# Binder replacements against a ubiquinone biosynthesis O-methyltransferase

The target, ubiquinone biosynthesis O-methyltransferase from Teretinema zuelzerae: MGPGTRVLDVACGTGVLFEDYLAHGVAEVVGVDISPEMVRIARRKYPQSHVSVLCADVEEISFAQPFDSVVVYNAFPHFTNPARLVAHLAGLLAPGGSLCIAHGMSRQALLRHHESRPSTVSQPLPELQQVTALLHPYFRVSTAVSDEEKFIAAGVRLPG

The starting design, a 63-residue minibinder: MESRIVRFFDKIIRRQIALLRRVERNAENGNPEASPKDRREMRELFGYDYEYYLDLIFRRRRR

Structure prediction before any mutation:
């Protein structure tokens, strides 16, 4: 991720990562979130001409240009069909582009002290092996980390 | 050398962990709810999940 890259941020929320994309000099940021409130907040925070935020279901929209990087941060458990999501996102990437699925593990630590979240808002975080298995049909897995602080599963889009 | 992808996410994840720990400590110290400042930070860093996390942390006691 850096100069010349086109980034898609899936379920981007308030644009929590956009500052970091911009600090890395990316060519374009496209955020997608189904929540009108999140989109409104993100658009207000990031009025730059190379940042776009769409209020949509990412699985229902088409893009004219492929992405070099697709990021799903703190959002993967909200998708009820993760295999379908991964297949869809693989189709949005240029060959050699990357998909990054990441989450902070402090959320799970918090849940150990409190009641589980309702199933419609949250699901148990999938094991690292389950997520990397979803990547294998389309990606060479390049990063697989699950520790006390973080979960990161990332892959590079295979040719073809 | 640490992966660029890991370094990228470490930055935001550390901010989120630090905020959760601070808000949780305030609740454990007896504060009945998050301060306005902490509530804004929770919304910015956790988006649409922020109120749910606040409810879990503060677990309001019955009267």
């Amino acid at each position: 991720m850096g100069p010349g890259t086109r980034v898609l941020d899936v379920a981007c929320g308030t644009g929590v990562l956009f500052e970091d994309y911009l600090a890395h000099g990316v060519a374009e940021v496209v955020g997608v979130d189904i929540s009108p409130e999140m989109v409104r907040i993100a658009r207000r925070k990031y009025p730059q001409s190379h940042v776009s935020v769409l209020c949509a279901d990412v699985e229902e929209i088409s893009f004219a240009q492929p992405f070099d990087s697709v990021v799903v941060y703190n959002a993967f458990p909200h998708f009820t069909n993760p295999a379908r999501l991964v297949a869809h996102l693989a189709g949005l990437l240029a060959p050699g582009g990357s998909l990054c699925i990441a989450h902070g593990m402090s959320r799970q630590a918090l849940l150990r002290h409190h009641e589980s979240r309702p199933s419609t808002v949250s699901q148990p975080l999938p094991e690292l092996q389950q997520v990397t298995a979803l990547l294998h049909p389309y990606f060479r897995v390049s990063t697989a980390v699950s520790d006390e602080e973080k979960f990161i599963a990332a892959g590079v889009r295979l040719p073809g | 050398m640490e992966s660029r992808i890991v370094r990228f996410f470490d930055k935001i994840i550390r901010r989120q962990i630090a905020l959760l720990r601070r808000v949780e400590r305030n609740a454990e110290n007896g504060n009945p709810e998050a301060s306005p400042k902490d509530r804004r930070e929770m919304r910015e860093l956790f988006g649409y999940d922020y109120e749910y996390y606040l409810d879990l942390i503060f677990r309001r006691r019955r009267r």

The binder's first helix lay across a largely hydrophobic patch formed by target Leu17, Val71, Tyr73, Cys100, Ala102 and Ile152, bordered by charged Glu19, Asp20, Glu149 and Lys150. Its other two helices reached the surrounding surface. All structures and binding effects described here were computed, not measured.

Each trial changed the working design, the best binder up to that point. Replaced residues always belong to the binder, and their contact partners to the target.

## Trial 1: p.Ile12Phe and p.Ile13Val

Ile12 rested against target Val16, Leu17 and Tyr73, and Ile13 against Tyr73, Gly104 and Lys150. Computed binding went down sharply, and no reliable complex emerged. A phenyl ring may have crowded position 12, or valine left a gap at 13.

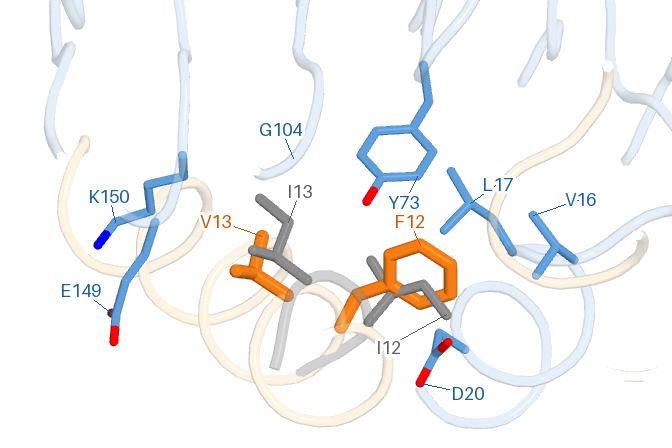
Replacements p.Ile12Phe and p.Ile13Val (old side chains gray, new orange) near target Val16, Leu17, Tyr73 and Lys150 (blue). Throughout, dashed lines are the polar contacts of just the one model drawn; the text goes by what most predictions agree on, which may be fewer bonds.

## Trial 2: p.Ile5His, p.Phe9Trp and p.Ile13Glu

Ile5 touched target Cys100, Phe9 sat among Val71, Tyr73, Cys100, Ala102 and Ile152, and Ile13 adjoined Tyr73. The predicted effect was strongly negative, leaving the binder's placement uncertain. Extra bulk and polarity probably suited this greasy surface poorly.

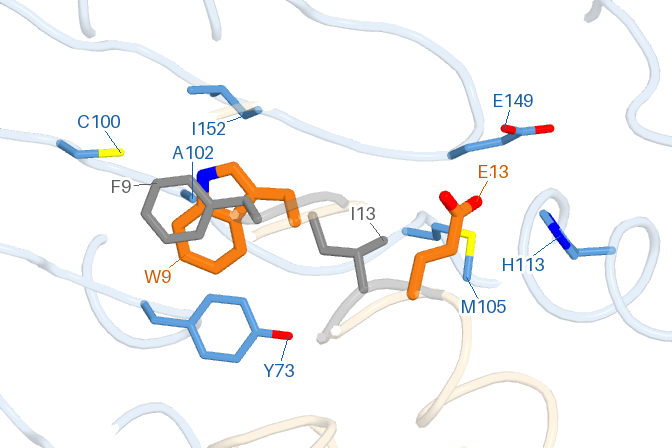
Replacements p.Phe9Trp and p.Ile13Glu near target Tyr73, Ala102 and Ile152.

## Trial 3: p.Ile17Glu and p.Glu24Pro

Ile17 leaned on target Glu149, while Glu24 grazed Leu110, His113 and His114. Predicted binding was weaker. The binder shifted, bringing its Glu17 and Asp10 close to target Glu149. Like charges probably repelled, and proline may have disturbed the helix.

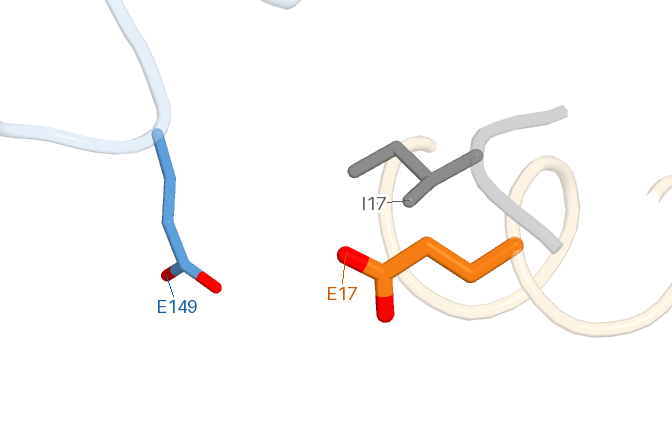
Replacement p.Ile17Glu beside target Glu149, with the old binder laid onto the new pose.

## Trial 4: p.Lys11Glu and p.Tyr52Leu

Lys11 formed a salt bridge with target Asp20; Tyr52 had no lasting partner. Computed binding went down. Leu52 reached target Arg107, but Glu11 scarcely met Asp20, which paired with binder Arg15 instead. Facing one acid with another was the likely cost.

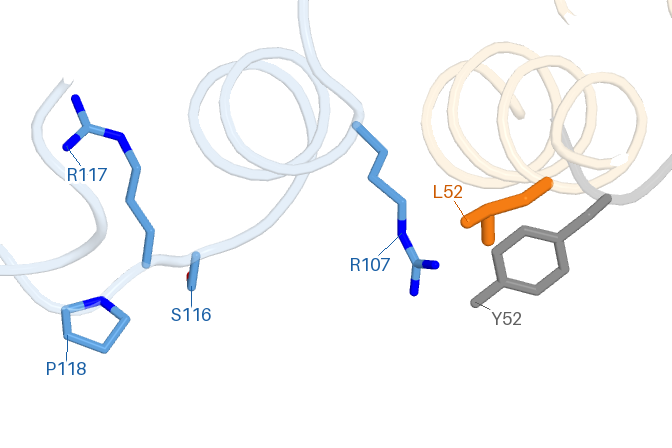
Replacement p.Tyr52Leu near target Arg107 and Pro118.

## Trial 5: p.Phe8Tyr, p.Gln16Glu and p.Tyr53Phe

Phe8 lay among target Met1, Leu17, Asp20, Tyr21 and His24. Gln16 hydrogen-bonded to Tyr73, and Tyr53 touched Arg107 and Leu110. The variant was less likely to bind, by the model. Glu16 added a hydrogen bond to target Asn74 and Phe53 reached Leu111, but Tyr8 lost Leu17, perhaps because its hydroxyl resisted burial.

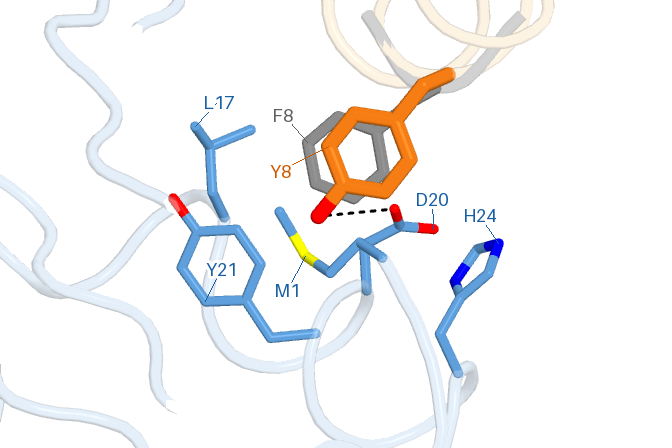
Replacement p.Phe8Tyr among target Leu17, Tyr21 and His24.

## Trial 6: p.Ile5Met, p.Phe8Leu, p.Ile12Phe and p.Arg59Leu

Ile5 met target Cys100, Phe8 and Ile12 shared Leu17, and Arg59 was free. Predicted binding was much weaker, with no dependable docking. Phe12 had now accompanied two such collapses, suggesting crowding, though it was never tested alone.

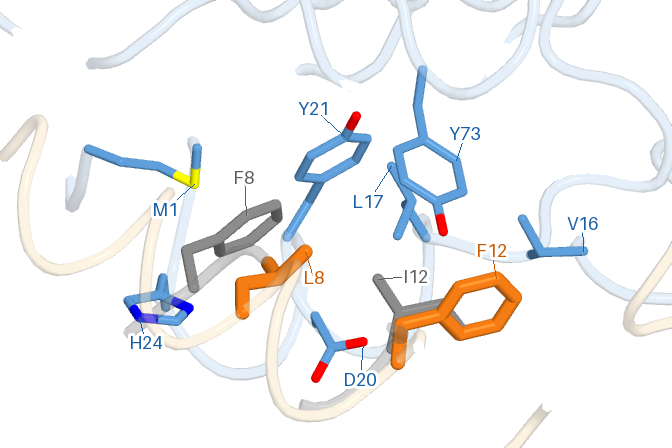
Replacements p.Phe8Leu and p.Ile12Phe near target Leu17, Tyr21 and Tyr73.

## Trial 7: p.Phe8Tyr and p.Tyr53Met

Phe8 touched target Leu17 and its neighbours, and Tyr53 lay against Arg107 and Leu110. The predicted effect was negative. Met53 kept both partners, whereas Tyr8 again lost Leu17, strengthening the suspicion against the hydroxyl.

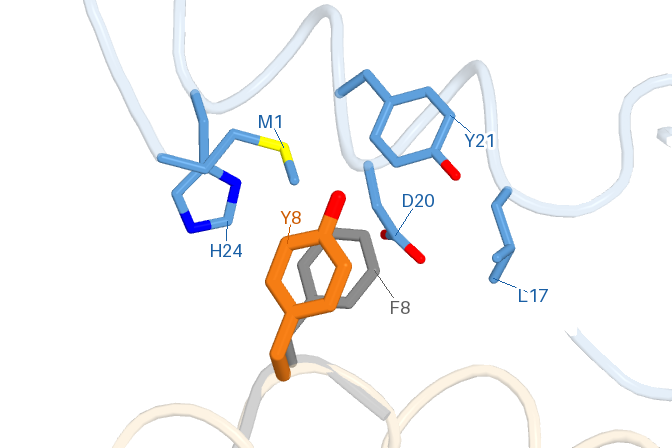
Replacement p.Phe8Tyr beside target Met1, Leu17 and Asp20.

## Trial 8: p.Glu2Leu, p.Arg43Leu and p.Tyr52Gln

Arg43 made a salt bridge with target Glu37; Glu2 and Tyr52 had no regular partners. Computed binding went up, and this became the working design. Leu43 settled against target Ile41, Leu2 brushed Ser142 and Thr143, and Gln52 stayed free. Hydrophobic contact may have outweighed an exposed ion pair, but no replacement could be credited individually.

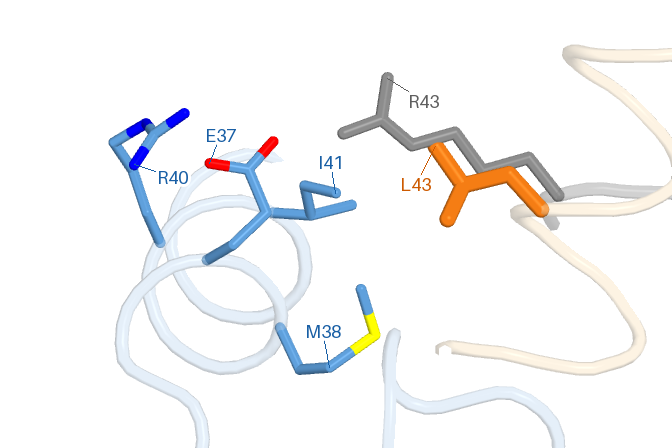
Replacement p.Arg43Leu near target Glu37 and Ile41.

## Trial 9: p.Phe9Leu and p.Glu44Pro

Phe9 occupied the hydrophobic patch around target Ala102. Glu44 touched Lys45 and made a backbone hydrogen bond with Thr14. By the model, binding became far less likely, and no convincing arrangement was found. Leucine may have underfilled the patch, while proline could have distorted the second helix.

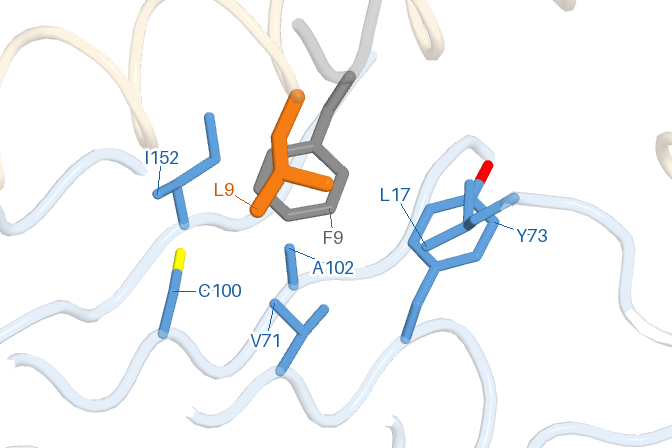
Replacement p.Phe9Leu among target Val71, Tyr73, Ala102 and Ile152.

## Trial 10: p.Leu2Phe, p.Ile5Val, p.Glu44Asp and p.Tyr48Phe

Leu2 skimmed target Ser142 and Thr143, Ile5 touched Cys100 and Thr143, Glu44 met Thr14 and Lys45, and Tyr48 lay on Met38 and His78. Computed binding went down steeply. Phe2 was unengaged, Val5 kept only Cys100, Asp44 bonded to Thr14 but lost Lys45, and Phe48 moved to Arg107. These scattered changes revealed no single cause.

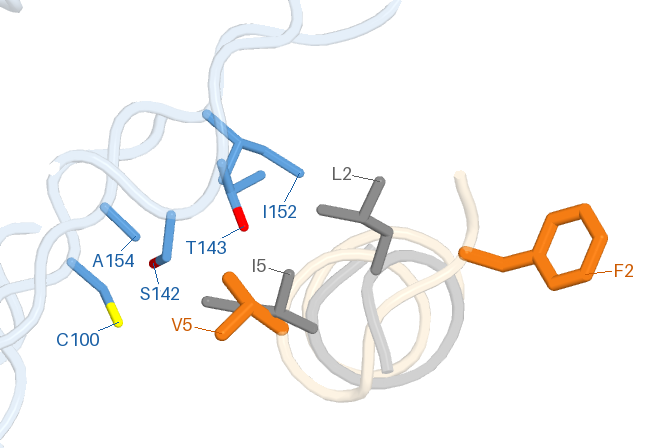
Replacements p.Ile5Val and p.Leu2Phe near target Cys100, Ser142 and Thr143.

## Trial 11: p.Asp10Trp, p.Ile17Asn, p.Asp49Gly and p.Gln52Val

Asp10 paired with target Lys150, Ile17 touched Glu149, Asp49 hydrogen-bonded to His78, and Gln52 was free. Predicted binding was essentially unchanged, and the working design stayed. Trp10 lay against target Glu149 and Lys150, Asn17 bonded to the backbone of Met105 and Glu149, and Val52 reached Arg107. These gains may have offset the lost Lys150 salt bridge and His78 bond.

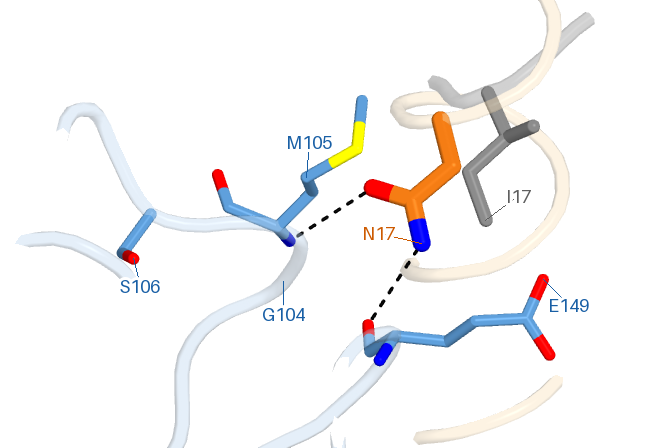
Replacement p.Ile17Asn near target Met105 and Glu149.

## Trial 12: p.Lys11Arg and p.Tyr48Gly

Lys11 paired with target Asp20, and Tyr48 covered Met38 and His78. The predicted effect was positive, so both replacements were carried forward. Arg11 bridged to both Glu19 and Asp20, while Gly48 only grazed Met38. Arginine's broad guanidinium group plausibly suited the adjacent acids, although glycine may also have eased the binder's loop.

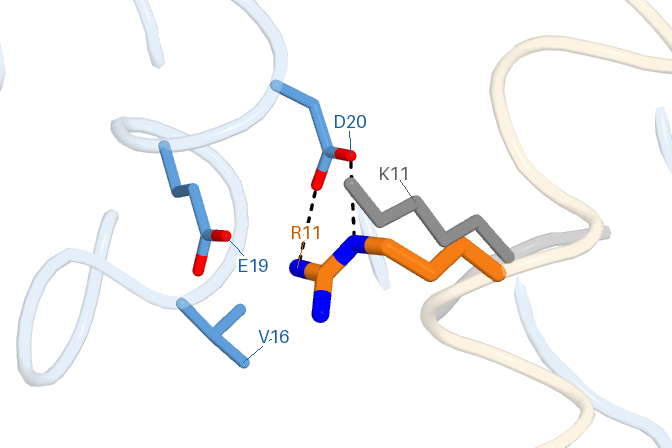
Replacement p.Lys11Arg beside target Glu19 and Asp20.

## Trial 13: p.Arg11Ala and p.Tyr53Asp

Arg11 held target Glu19 and Asp20; Tyr53 rested on Arg107 and Leu110. Predicted binding was far weaker. Ala11 reached nothing, and Asp53 traded its packing for a salt bridge with Arg107, which apparently could not repay the losses.

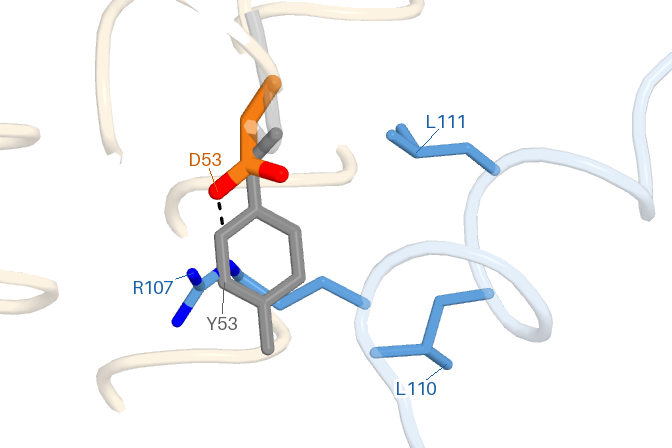
Replacement p.Tyr53Asp near target Arg107 and Leu110.

## Trial 14: p.Phe8Gly, p.Phe46Leu and p.Leu56Phe

Phe8 spanned the surface from target Met1 to His24, Phe46 had no consistent partner, and Leu56 touched Leu111. Computed binding went down heavily. Leu46 remained free and Phe56 kept Leu111, but Gly8 made only faint contact with Leu17 and Asp20. Removing the ring probably left a hollow and loosened the helix.

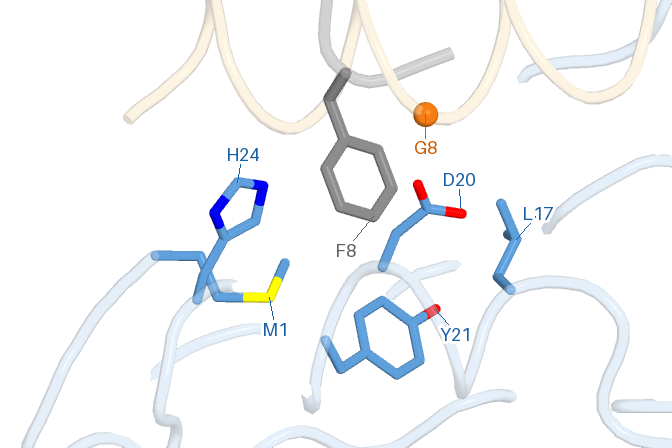
Replacement p.Phe8Gly near target Leu17, Asp20 and Tyr21.

## Trial 15: p.Gln16Gly and p.Arg60Glu

Gln16 touched and hydrogen-bonded to target Tyr73, while Arg60 paired with Glu115. The model made this variant less likely to bind. Neither new residue found a partner, and binder Ile13 also lost Tyr73. Either missing polar interaction could have mattered.

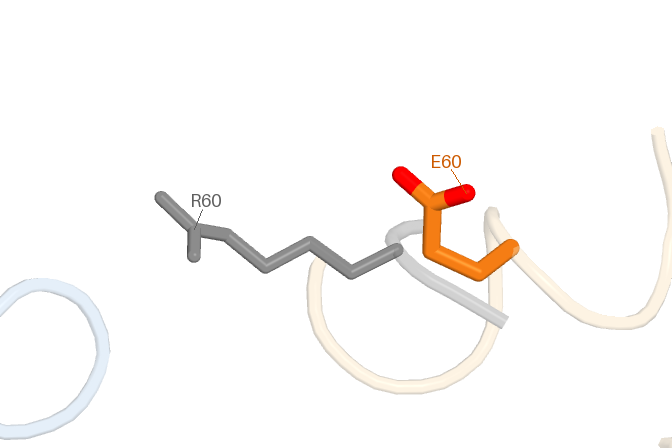
Replacement p.Arg60Glu, with the old binder laid onto the new pose and no target residue close enough to draw.

## Trial 16: p.Ile5Val, p.Val6Glu, p.Ile12Thr and p.Leu56Ser

Ile5 touched target Cys100 and Thr143, Val6 met Lys150 and Ile152, Ile12 lay against Val16, Leu17 and Tyr73, and Leu56 adjoined Leu111. Predicted binding was stronger, and all four entered the working design.

Glu6 kept its predecessor's partners, reached target Val145 and formed a salt bridge with Lys150. Thr12 retained Leu17 and Tyr73 while hydrogen-bonding to Asp20. Val5 lay against Thr143 and Ile152, and Ser56 was free. The likely benefit, which could not be apportioned, was polar pairing added with little loss of packing.

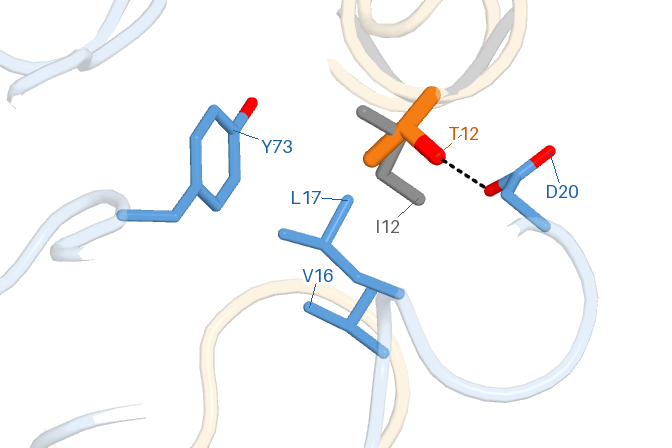
Replacement p.Ile12Thr among target Leu17, Asp20 and Tyr73.

## Trial 17: p.Phe8Ala, p.Phe9Met, p.Thr12Met and p.Ile17Phe

Phe8 lay by target Tyr21 and His24, Phe9 filled the hydrophobic patch, Thr12 bonded to Asp20, and Ile17 touched Glu149. The predicted effect was severely negative, and the complex could not be modelled reliably. Losing the rings at 8 and 9 together probably dismantled the interface's centre.

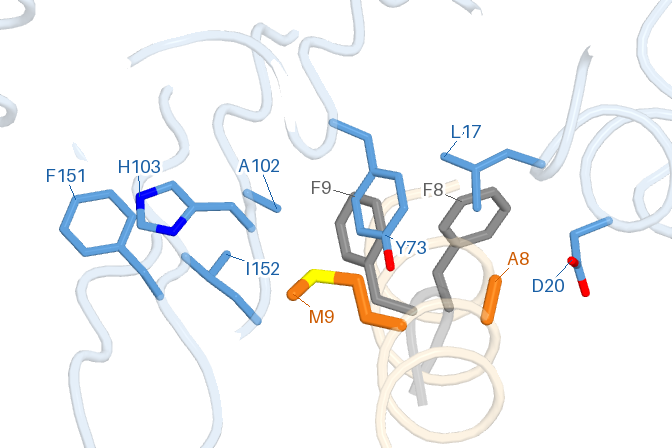
Replacements p.Phe9Met and p.Phe8Ala near target Leu17, Tyr73 and Ile152.

## Trial 18: p.Arg11Glu, p.Gln16Met, p.Glu24Lys and p.Tyr53Thr

Arg11 bridged target Glu19 and Asp20, and Gln16 bonded to Tyr73; Glu24 and Tyr53 were by now unengaged. Computed binding went down markedly. Glu11 and Thr53 had no partners, Lys24 brushed Leu110, and Met16 touched Tyr73 without a hydrogen bond. Charge reversal beside the target's acids was a likely contributor.

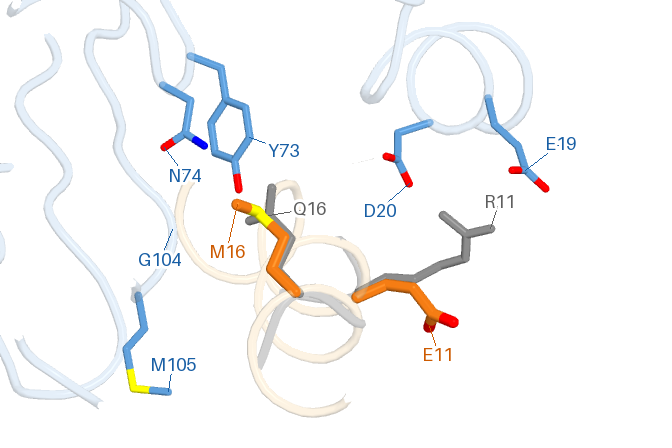
Replacements p.Gln16Met and p.Arg11Glu near target Glu19, Asp20 and Tyr73.

## Trial 19: p.Arg11Ile and p.Gln16Asn

Arg11 paired with target Glu19 and Asp20, while Gln16 both lay against Tyr73 and bonded to it. Binding was much less likely, by the model. Ile11 lost the salt bridges, and the shorter Asn16 kept the hydrogen bond without the packing. Both charge and reach probably mattered.

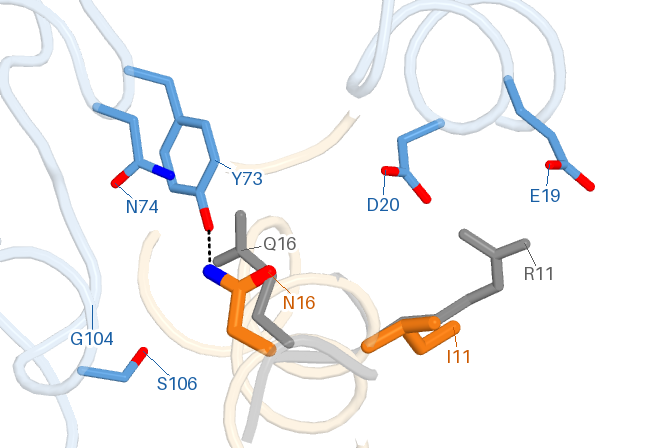
Replacements p.Gln16Asn and p.Arg11Ile near target Glu19, Asp20 and Tyr73.

## The resulting design

The best design came from trial 16 and carried p.Glu2Leu, p.Ile5Val, p.Val6Glu, p.Lys11Arg, p.Ile12Thr, p.Arg43Leu, p.Tyr48Gly, p.Tyr52Gln and p.Leu56Ser. Its predicted binding was far stronger than the starting design's, and its interface was modelled with confidence.

Its sequence: MLSRVERFFDRTIRRQIALLRRVERNAENGNPEASPKDRREMLELFGGDYEQYLDSIFRRRRR

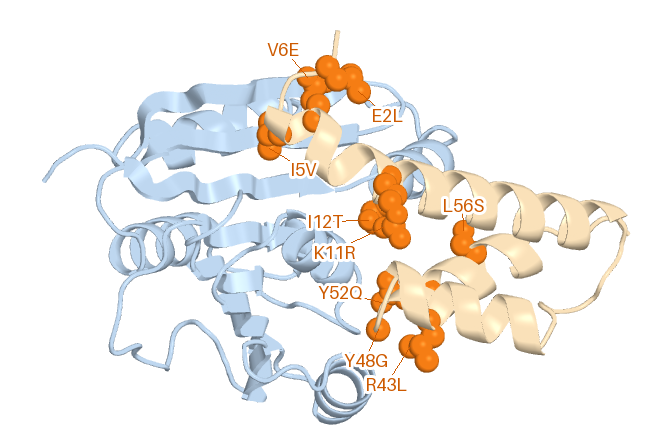
The whole final complex, with the target pale blue, the binder pale orange and side chains that differ from the start as orange spheres.

## What the predictions favored

The binder's first helix carried the interface. The predictions favored phenylalanine at position 9, in the patch around target Val71, Tyr73, Ala102 and Ile152, and at position 8, against Tyr21 and His24. They also favored keeping Ile13 and Gln16 against target Tyr73, the latter supplying both packing and a hydrogen bond.

Around that centre, the favored side chains complemented the target's charges: arginine at 11 for Glu19 and Asp20, glutamate at 6 for Lys150, and compact threonine at 12 for Asp20. Binder Glu44, which met target Thr14 and Lys45, was also retained, while the side chains at 48, 52 and 56 seemed less essential.

Because replacements always came in groups, these preferences remained inferences. The predictions argued against exchanging either phenylalanine, adding bulk at 12, removing the positive charge at 11, placing an acid at 17 beside target Glu149, or putting proline into the helices.